# Substitutions in a minibinder against growth inhibitor PemK

The target is growth inhibitor PemK from Hyphomicrobiales.

Target sequence: MERGRIYLMAERGDYTGKPRPVVVMQNPNVQLESVIVVPLTSYDADGSPIRVEIEPTLENGLQKRSFAMCDKITTLPKAKLGISIGTMDIGRLSEIKQVIVDLVDEGEALDETA

Starting binder sequence: SKMTLEDVITYGLYRFADEIGDDGDYPDPRSAAINIAAVEEFVAKYGDSLDDYSNEELVQIFMGLAYKYKAQ

Folding the sequences together gives this model.
Amino acid sequence: MERGRIYLMAERGDYTGKPRPVVVMQNPNVQLESVIVVPLTSYDADGSPIRVEIEPTLENGLQKRSFAMCDKITTLPKAKLGISIGTMDIGRLSEIKQVIVDLVDEGEALDETA
Amino acid sequence: SKMTLEDVITYGLYRFADEIGDDGDYPDPRSAAINIAAVEEFVAKYGDSLDDYSNEELVQIFMGLAYKYKAQ
Repeated sequence: MERGRIYLMAERGDYTGKPRPVVVMQNPNVQLESVIVVPLTSYDADGSPIRVEIEPTLENGLQKRSFAMCDKITTLPKAKLGISIGTMDIGRLSEIKQVIVDLVDEGEALDETA
Repeated sequence: SKMTLEDVITYGLYRFADEIGDDGDYPDPRSAAINIAAVEEFVAKYGDSLDDYSNEELVQIFMGLAYKYKAQ
């Protein structure tokens, strides 16, 4: 499970819904029984500051324009990660990381100073 | 690399939902019934013969079953 790799999340034996793409955010140097992920949606919530837009590419394997649901960062058992469909680029990963930091940091995002 | 049975089902469900414009919000009982029927038939007919087909052929076979049940 590498950071930036995109998997389809599925409940084994539960086929009632759409398998949801999730991107692994976990630092690869942290070895856990679970994995930290951010789910992706094709639902366009225009203007949402907590959604990072991701264009579909050959490399990331997404089928249409998608959005990282940064406020829904979660952990999963590794067994719930299905097939990998691709890898997210470093720029999008950096944006997702920054949004998550902004969501949990009590401090001001004043560190936007270059 | 060769997909497992579960890989084909998972990817097939993802591709089918994407093609029909299903955002994955849910559950929707009719969509769930379509998915379950397609999976059950796919497993029954193709589960022991995965090696006879390429990955893409298996995905297309699965999606064809899902479209069949959607049309019912």

Every structure and effect described here comes from a computer model's assessment of the interface, with nothing measured.

## Variant 1

R15Y + A17L + D22E + V39P is predicted to be severely damaging. In the starting design, our current lead, these positions touch target Gln63, Lys18 and Tyr15. The variant cannot be placed reliably; proline may disrupt the binder's second helix, but its effect is not isolated.

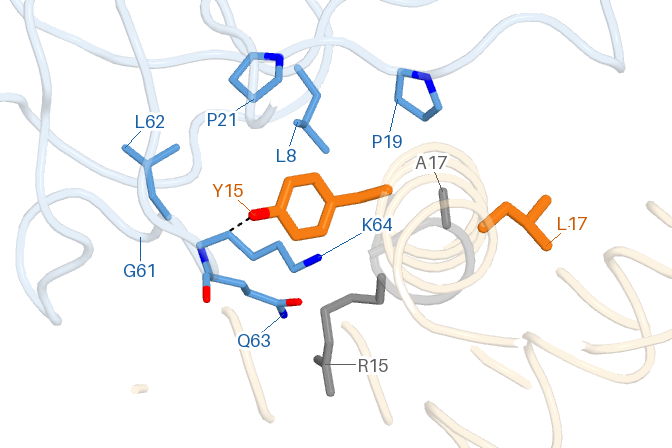
R15Y and A17L near target Pro19, Gln63 and Lys64, with old side chains gray, new ones orange and target residues blue. Each close-up shows one of several predicted models, with close polar atoms joined by dashes; only those that persist from model to model count as bonds in the text.

## Variant 2

With E6K + D7Y + Y14D + V39R, the modelled interface deteriorates sharply, leaving no dependable arrangement. Binder Tyr14, on the first helix, normally lies against target Leu8, Lys18, Pro21, Gln63 and Ile85. A short, charged aspartate probably suits this largely greasy surface poorly.

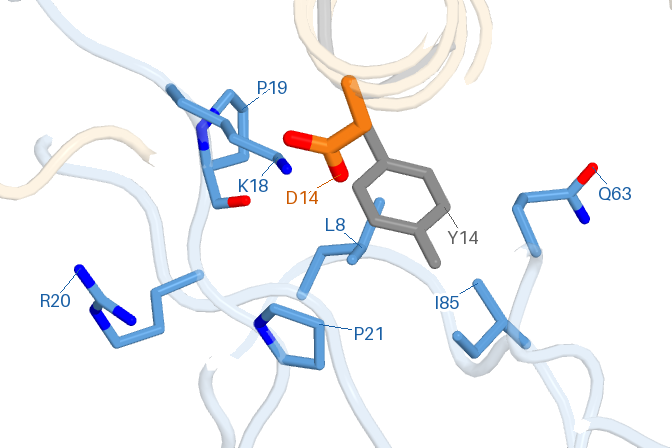
Y14D overlaid on the earlier pose, with target Leu8, Pro21 and Ile85.

## Variant 3

L13F + Y14N + R15T + G24Y is expected to hurt badly. The binder loses the Tyr14 ring and gains bulk at Leu13, which rests against target Tyr15 and Pro19. Either could matter, but the complex is too uncertain to tell.

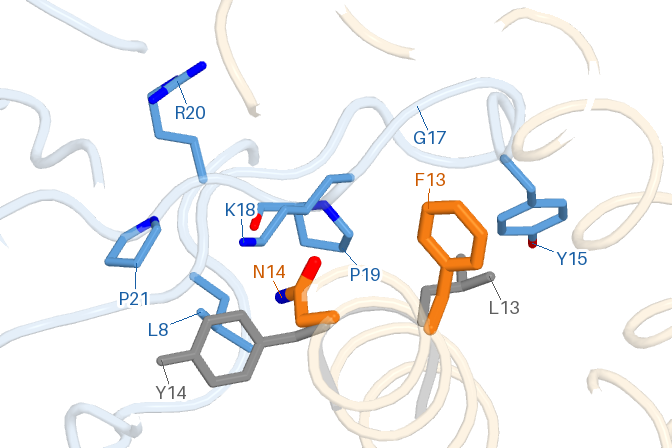
Y14N and L13F superimposed on the earlier pose, near target Leu8, Tyr15 and Pro19.

## Variant 4

D25N + V39S is far less likely to bind, by the model, which finds no convincing placement. Binder Asp25 only grazes target Arg20, while binder Val39 leans on target Tyr15. Losing either the charge attraction or the hydrophobic support might be responsible.

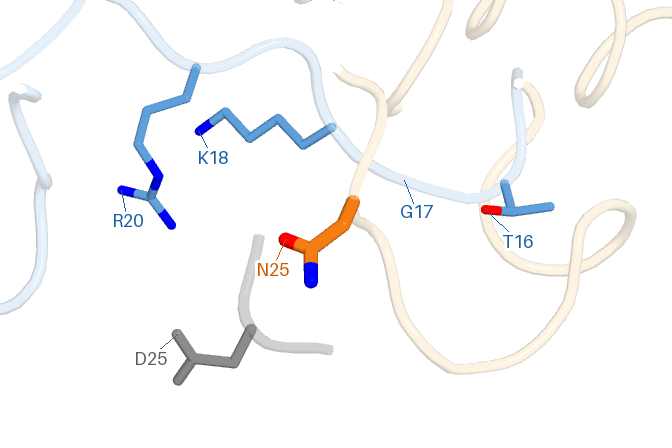
D25N laid onto the earlier pose, beside target Lys18 and Arg20.

## Variant 5

D23E + N35L is predicted to diminish binding greatly. Binder Asp23 is a marginal loop contact, but Asn35, on the second helix, hydrogen-bonds to the backbone of target Tyr15. Leucine cannot do that, which may help explain why no clear complex emerges.

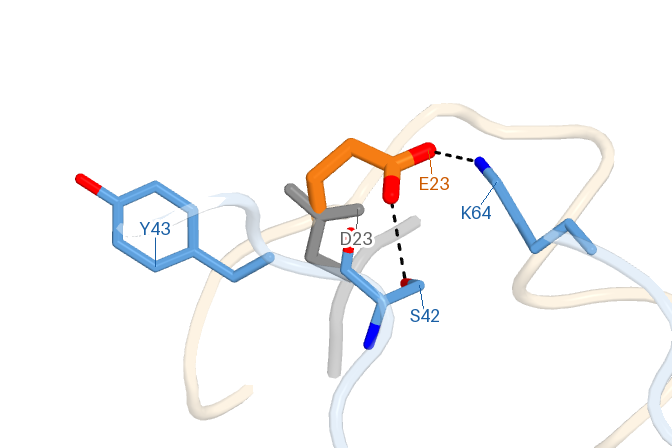
D23E with target Ser42, Tyr43 and Lys64.

## Variant 6

Y11F + Y14H + D23I + I36L is expected to hurt. Binder Phe11 still meets target Ile85, while the new Ile23 and Leu36 reach target Tyr43 and Thr16. Binder His14 hydrogen-bonds to the backbone of target Pro19 but loses target Lys18, Gln63 and Ile85, suggesting that its ring covers too little surface.

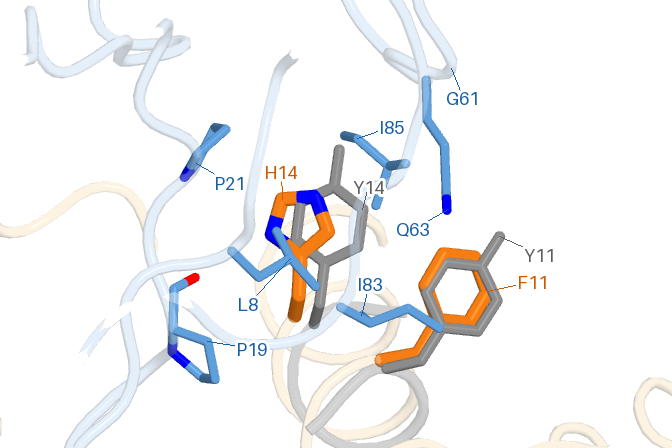
Y14H and Y11F near target Leu8, Pro19, Pro21 and Ile85.

## Variant 7

For L13F + Y14R + A17G + D18E, the predicted damage is severe, and the binder's position is unresolved. All these substitutions fall on the first helix. Arginine puts charge where binder Tyr14 meets target Leu8 and Ile85, and glycine may loosen the helix beside target Lys18.

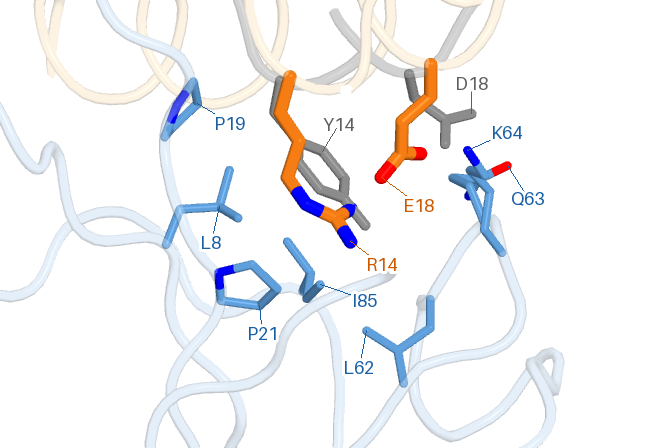
Y14R and D18E with target Leu8, Pro21, Gln63 and Lys64.

## Variant 8

The modelled interface deteriorates with E6V + R15V. Binder Val6 cannot make glutamate's hydrogen bond to target Tyr15, and binder Val15 hardly reaches target Gln63. Binder Asn35 also switches its hydrogen bond from the backbone of target Tyr15 to that of Thr16. The valines seem too short and nonpolar for these partners.

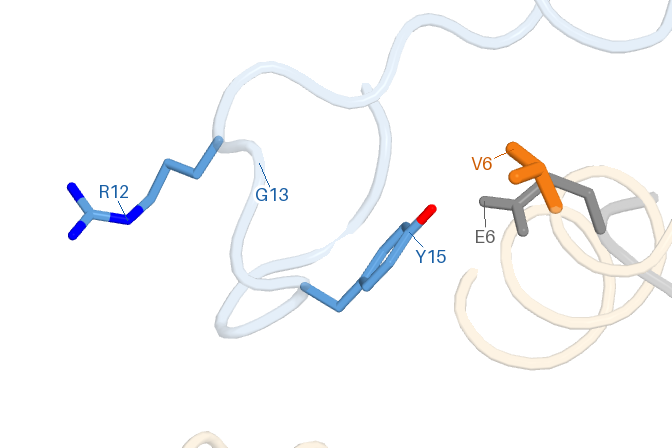
E6V beside target Arg12, Gly13 and Tyr15.

## Variant 9

D7V + T10L + Y11W + A17D is predicted to be highly damaging, with no trustworthy complex. Binder Thr10 sits against target Leu8 and Pro19, and binder Tyr11 against target Ile85. Enlarging both could crowd this patch, although the other substitutions may contribute.

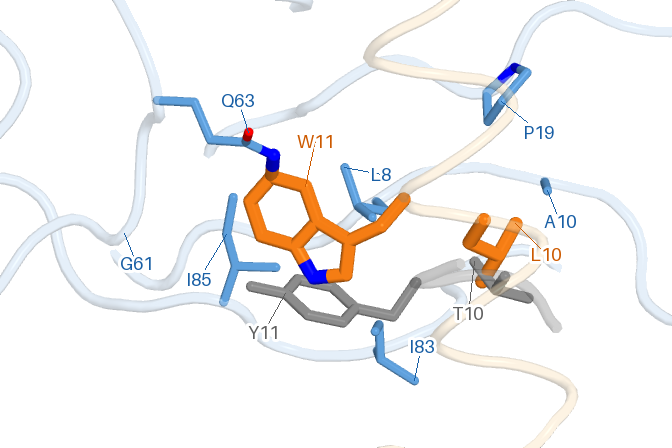
Y11W and T10L near target Leu8, Pro19 and Ile85.

## Variant 10

D7I + Y14M is much less likely to bind, by the model. Isoleucine replaces an aspartate touching target Ile83, and methionine replaces the binder's central ring. No reliable placement results, hinting that hydrophobicity alone is insufficient at position 14.

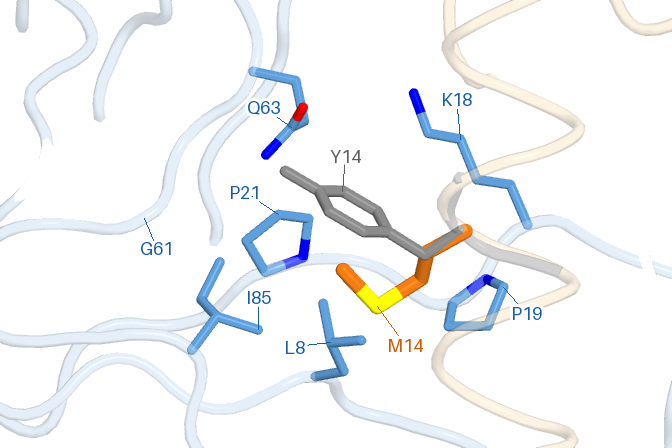
Y14M overlaid on the earlier pose, with target Leu8, Pro21 and Ile85.

## Variant 11

Y14W + G24D is predicted to be advantageous and becomes the current lead. Binder Trp14 keeps target Leu8, Pro21, Gln63 and Ile85, gives up Lys18, and adds Pro19 and Leu62. Its broad ring plausibly covers this surface better.

In the binder's loop, Gly24 made only glancing contact. Asp24 forms salt bridges with target Lys18 and Arg20 and hydrogen bonds with Arg20 and Thr41, although binder Asp22 loses its backbone bond to target Lys18. Either substitution, or both, could supply the gain.

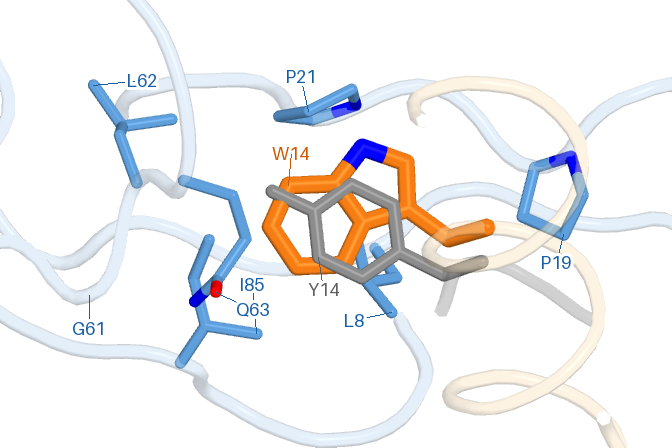
Y14W among target Leu8, Pro19, Pro21, Leu62, Gln63 and Ile85.

## Variant 12

A32L + V39K is expected to hurt. Binder Leu32 touches target Thr16 as alanine did, but binder Lys39 largely lets go of target Tyr15. Binder Glu6, Leu13 and Asn35 lose their contacts with that tyrosine too, so the surroundings of its ring appear disturbed.

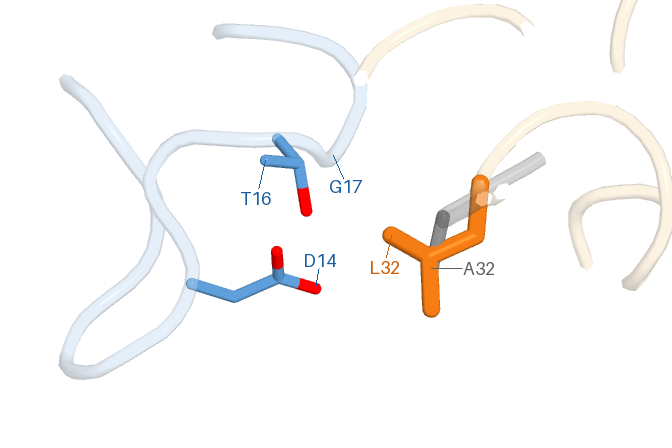
A32L beside target Asp14, Thr16 and Gly17.

## Variant 13

M3E + D7S + A17L + D18F is predicted to diminish binding markedly. Binder positions 3 and 7 all but abandon target Ile83, while binder Leu17 stays against target Lys18. Binder Phe18 touches target Gln63 and Lys64 but forfeits aspartate's hydrogen bonds to Ser42 and Lys64. Binder Glu6 and Asp24 also lose hydrogen bonds, so the cost is probably distributed.

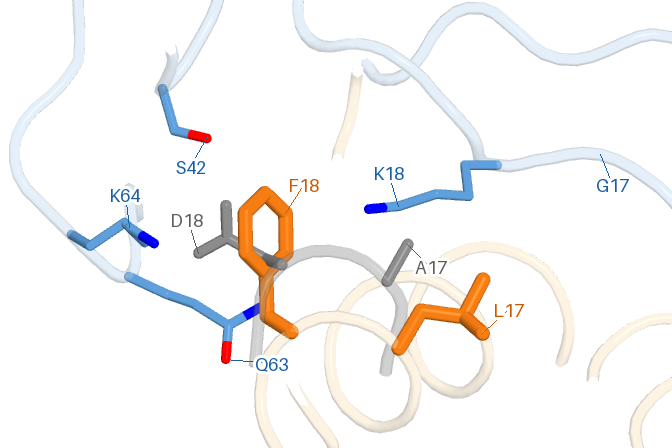
D18F and A17L near target Lys18, Ser42, Gln63 and Lys64.

## Variant 14

With I9G + D18T + D24A + V39S, the modelled interface deteriorates drastically and the binder has no settled position. Alanine cannot keep the salt bridges from binder Asp24 to target Lys18 and Arg20. Glycine and serine also strip hydrophobic cover from target Tyr15, another plausible cause.

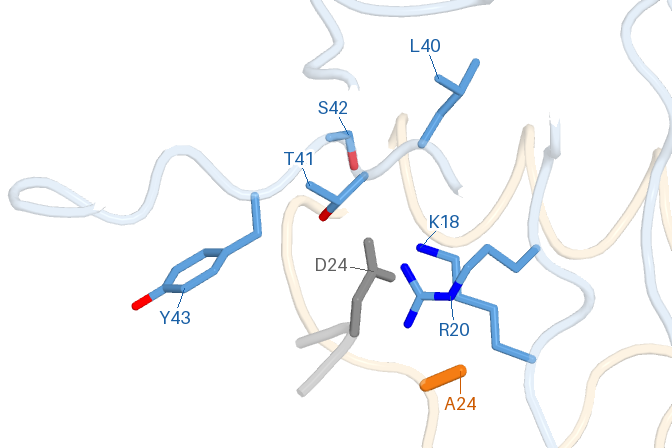
D24A superimposed on the earlier pose, with target Lys18, Arg20 and Thr41.

## Variant 15

L13R + A17M is predicted to boost binding and takes over as the current lead. Binder Arg13 keeps leucine's contacts with target Tyr15 and Pro19 and adds a hydrogen bond to the backbone of target Gly17. Binder Met17 spans target Gly17 and Lys18, where alanine reached only the lysine. Long, flexible side chains seem to suit this target loop.

Elsewhere, binder Asp18 gains a salt bridge to target Lys64 and binder Arg15 a hydrogen bond to target Gln63, while binder Asn35 loses its bond to target Tyr15.

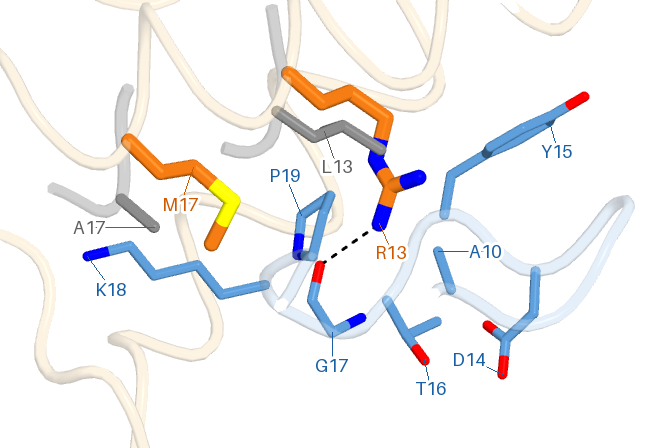
L13R and A17M along target Tyr15, Gly17, Lys18 and Pro19.

## Variant 16

E6D + R13K is less likely to bind, by the model. Binder Lys13 still lies against target Tyr15 and Pro19 and hydrogen-bonds to the backbones of Asp14, Tyr15 and Gly17. The shorter binder Asp6, however, loses hydrogen bonds to target Gly13 and Tyr15 and scarcely reaches Arg12, making it the likelier cause.

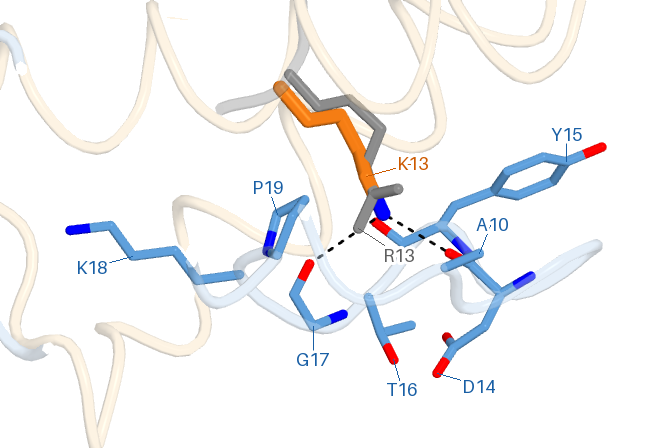
R13K with target Asp14, Tyr15, Gly17 and Pro19.

## Variant 17

D7E + I9E + G21S + D23A is predicted to be damaging. Binder Glu7 keeps target Ile83, binder Ser21 adds a backbone hydrogen bond to target Lys64, and Ala23 remains peripheral. Binder Glu9 largely loses target Tyr15, and binder Asp22 and Asp24 lose hydrogen bonds. These losses may outweigh the new salt bridges to target Lys64 and Arg20.

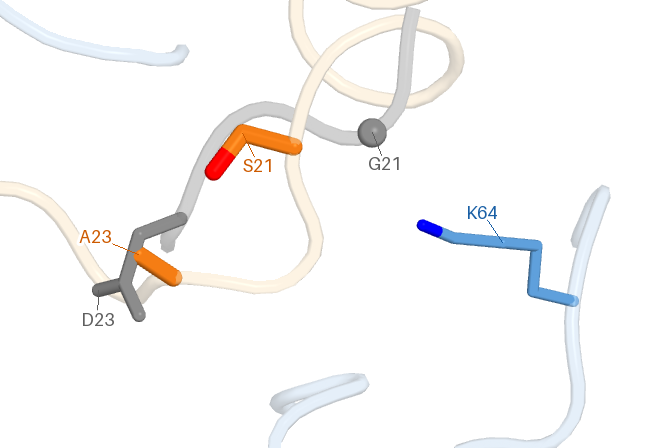
G21S and D23A near target Lys64.

## Variant 18

I9L + D18N + Y26E + K45E is expected to help and becomes the current lead. Binder Leu9 preserves the contact with target Tyr15. Binder Asn18 trades salt bridges with target Lys18 and Lys64 for a hydrogen bond to Lys18, still touching Lys64. Binder Arg15 loses its hydrogen bond to target Gln63, and positions 26 and 45 make no consistent contact before or after. The contacts do not explain the gain.

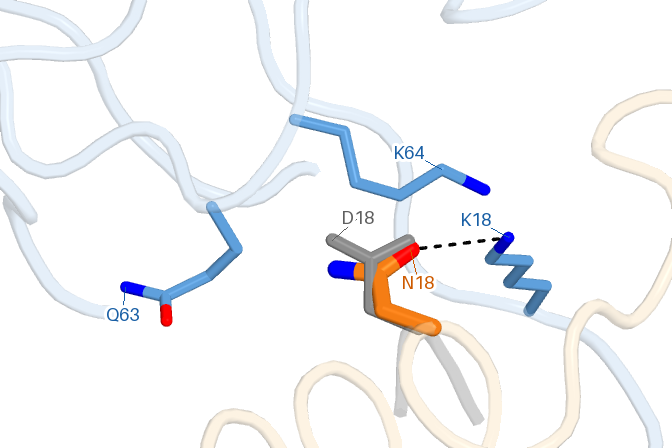
D18N beside target Lys18, Gln63 and Lys64.

## The resulting design

Variant 18 is the best overall, with a confidently modelled interface predicted to be far better than the starting one. It carries I9L + L13R + Y14W + A17M + D18N + G24D + Y26E + K45E.

Final binder sequence: SKMTLEDVLTYGRWRFMNEIGDDDDEPDPRSAAINIAAVEEFVAEYGDSLDDYSNEELVQIFMGLAYKYKAQ

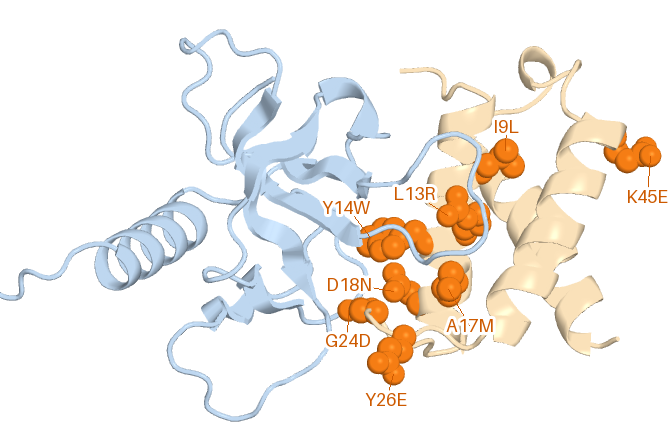
The whole final complex, with the target pale blue, the binder pale orange and side chains that differ from the start as orange spheres.

## What the target wants

The predictions favor a broad aromatic ring, here tryptophan, at binder position 14, covering target Leu8, Pro19, Pro21, Leu62 and Ile85. Binder Thr10 and Tyr11 border that patch, and Met3 and Asp7 cover target Ile83.

Around target Tyr15, they favor glutamate's reach at binder position 6 and aliphatic side chains at 9 and 39. Binder Arg13 and Met17 follow the same target loop through Gly17 to Pro19.

The basic patch of target Lys18 and Arg20 appears to suit an acidic binder loop, with aspartates at 24 and 25. Binder position 18 accommodates a small hydrogen-bonding residue, asparagine or aspartate, near target Lys64.

Since substitutions always came in groups, each preference is an inference. The predictions argue against small, charged or nonaromatic residues at binder position 14, shortening Glu6, removing the charge at 24, and putting polar residues at 9 or 39.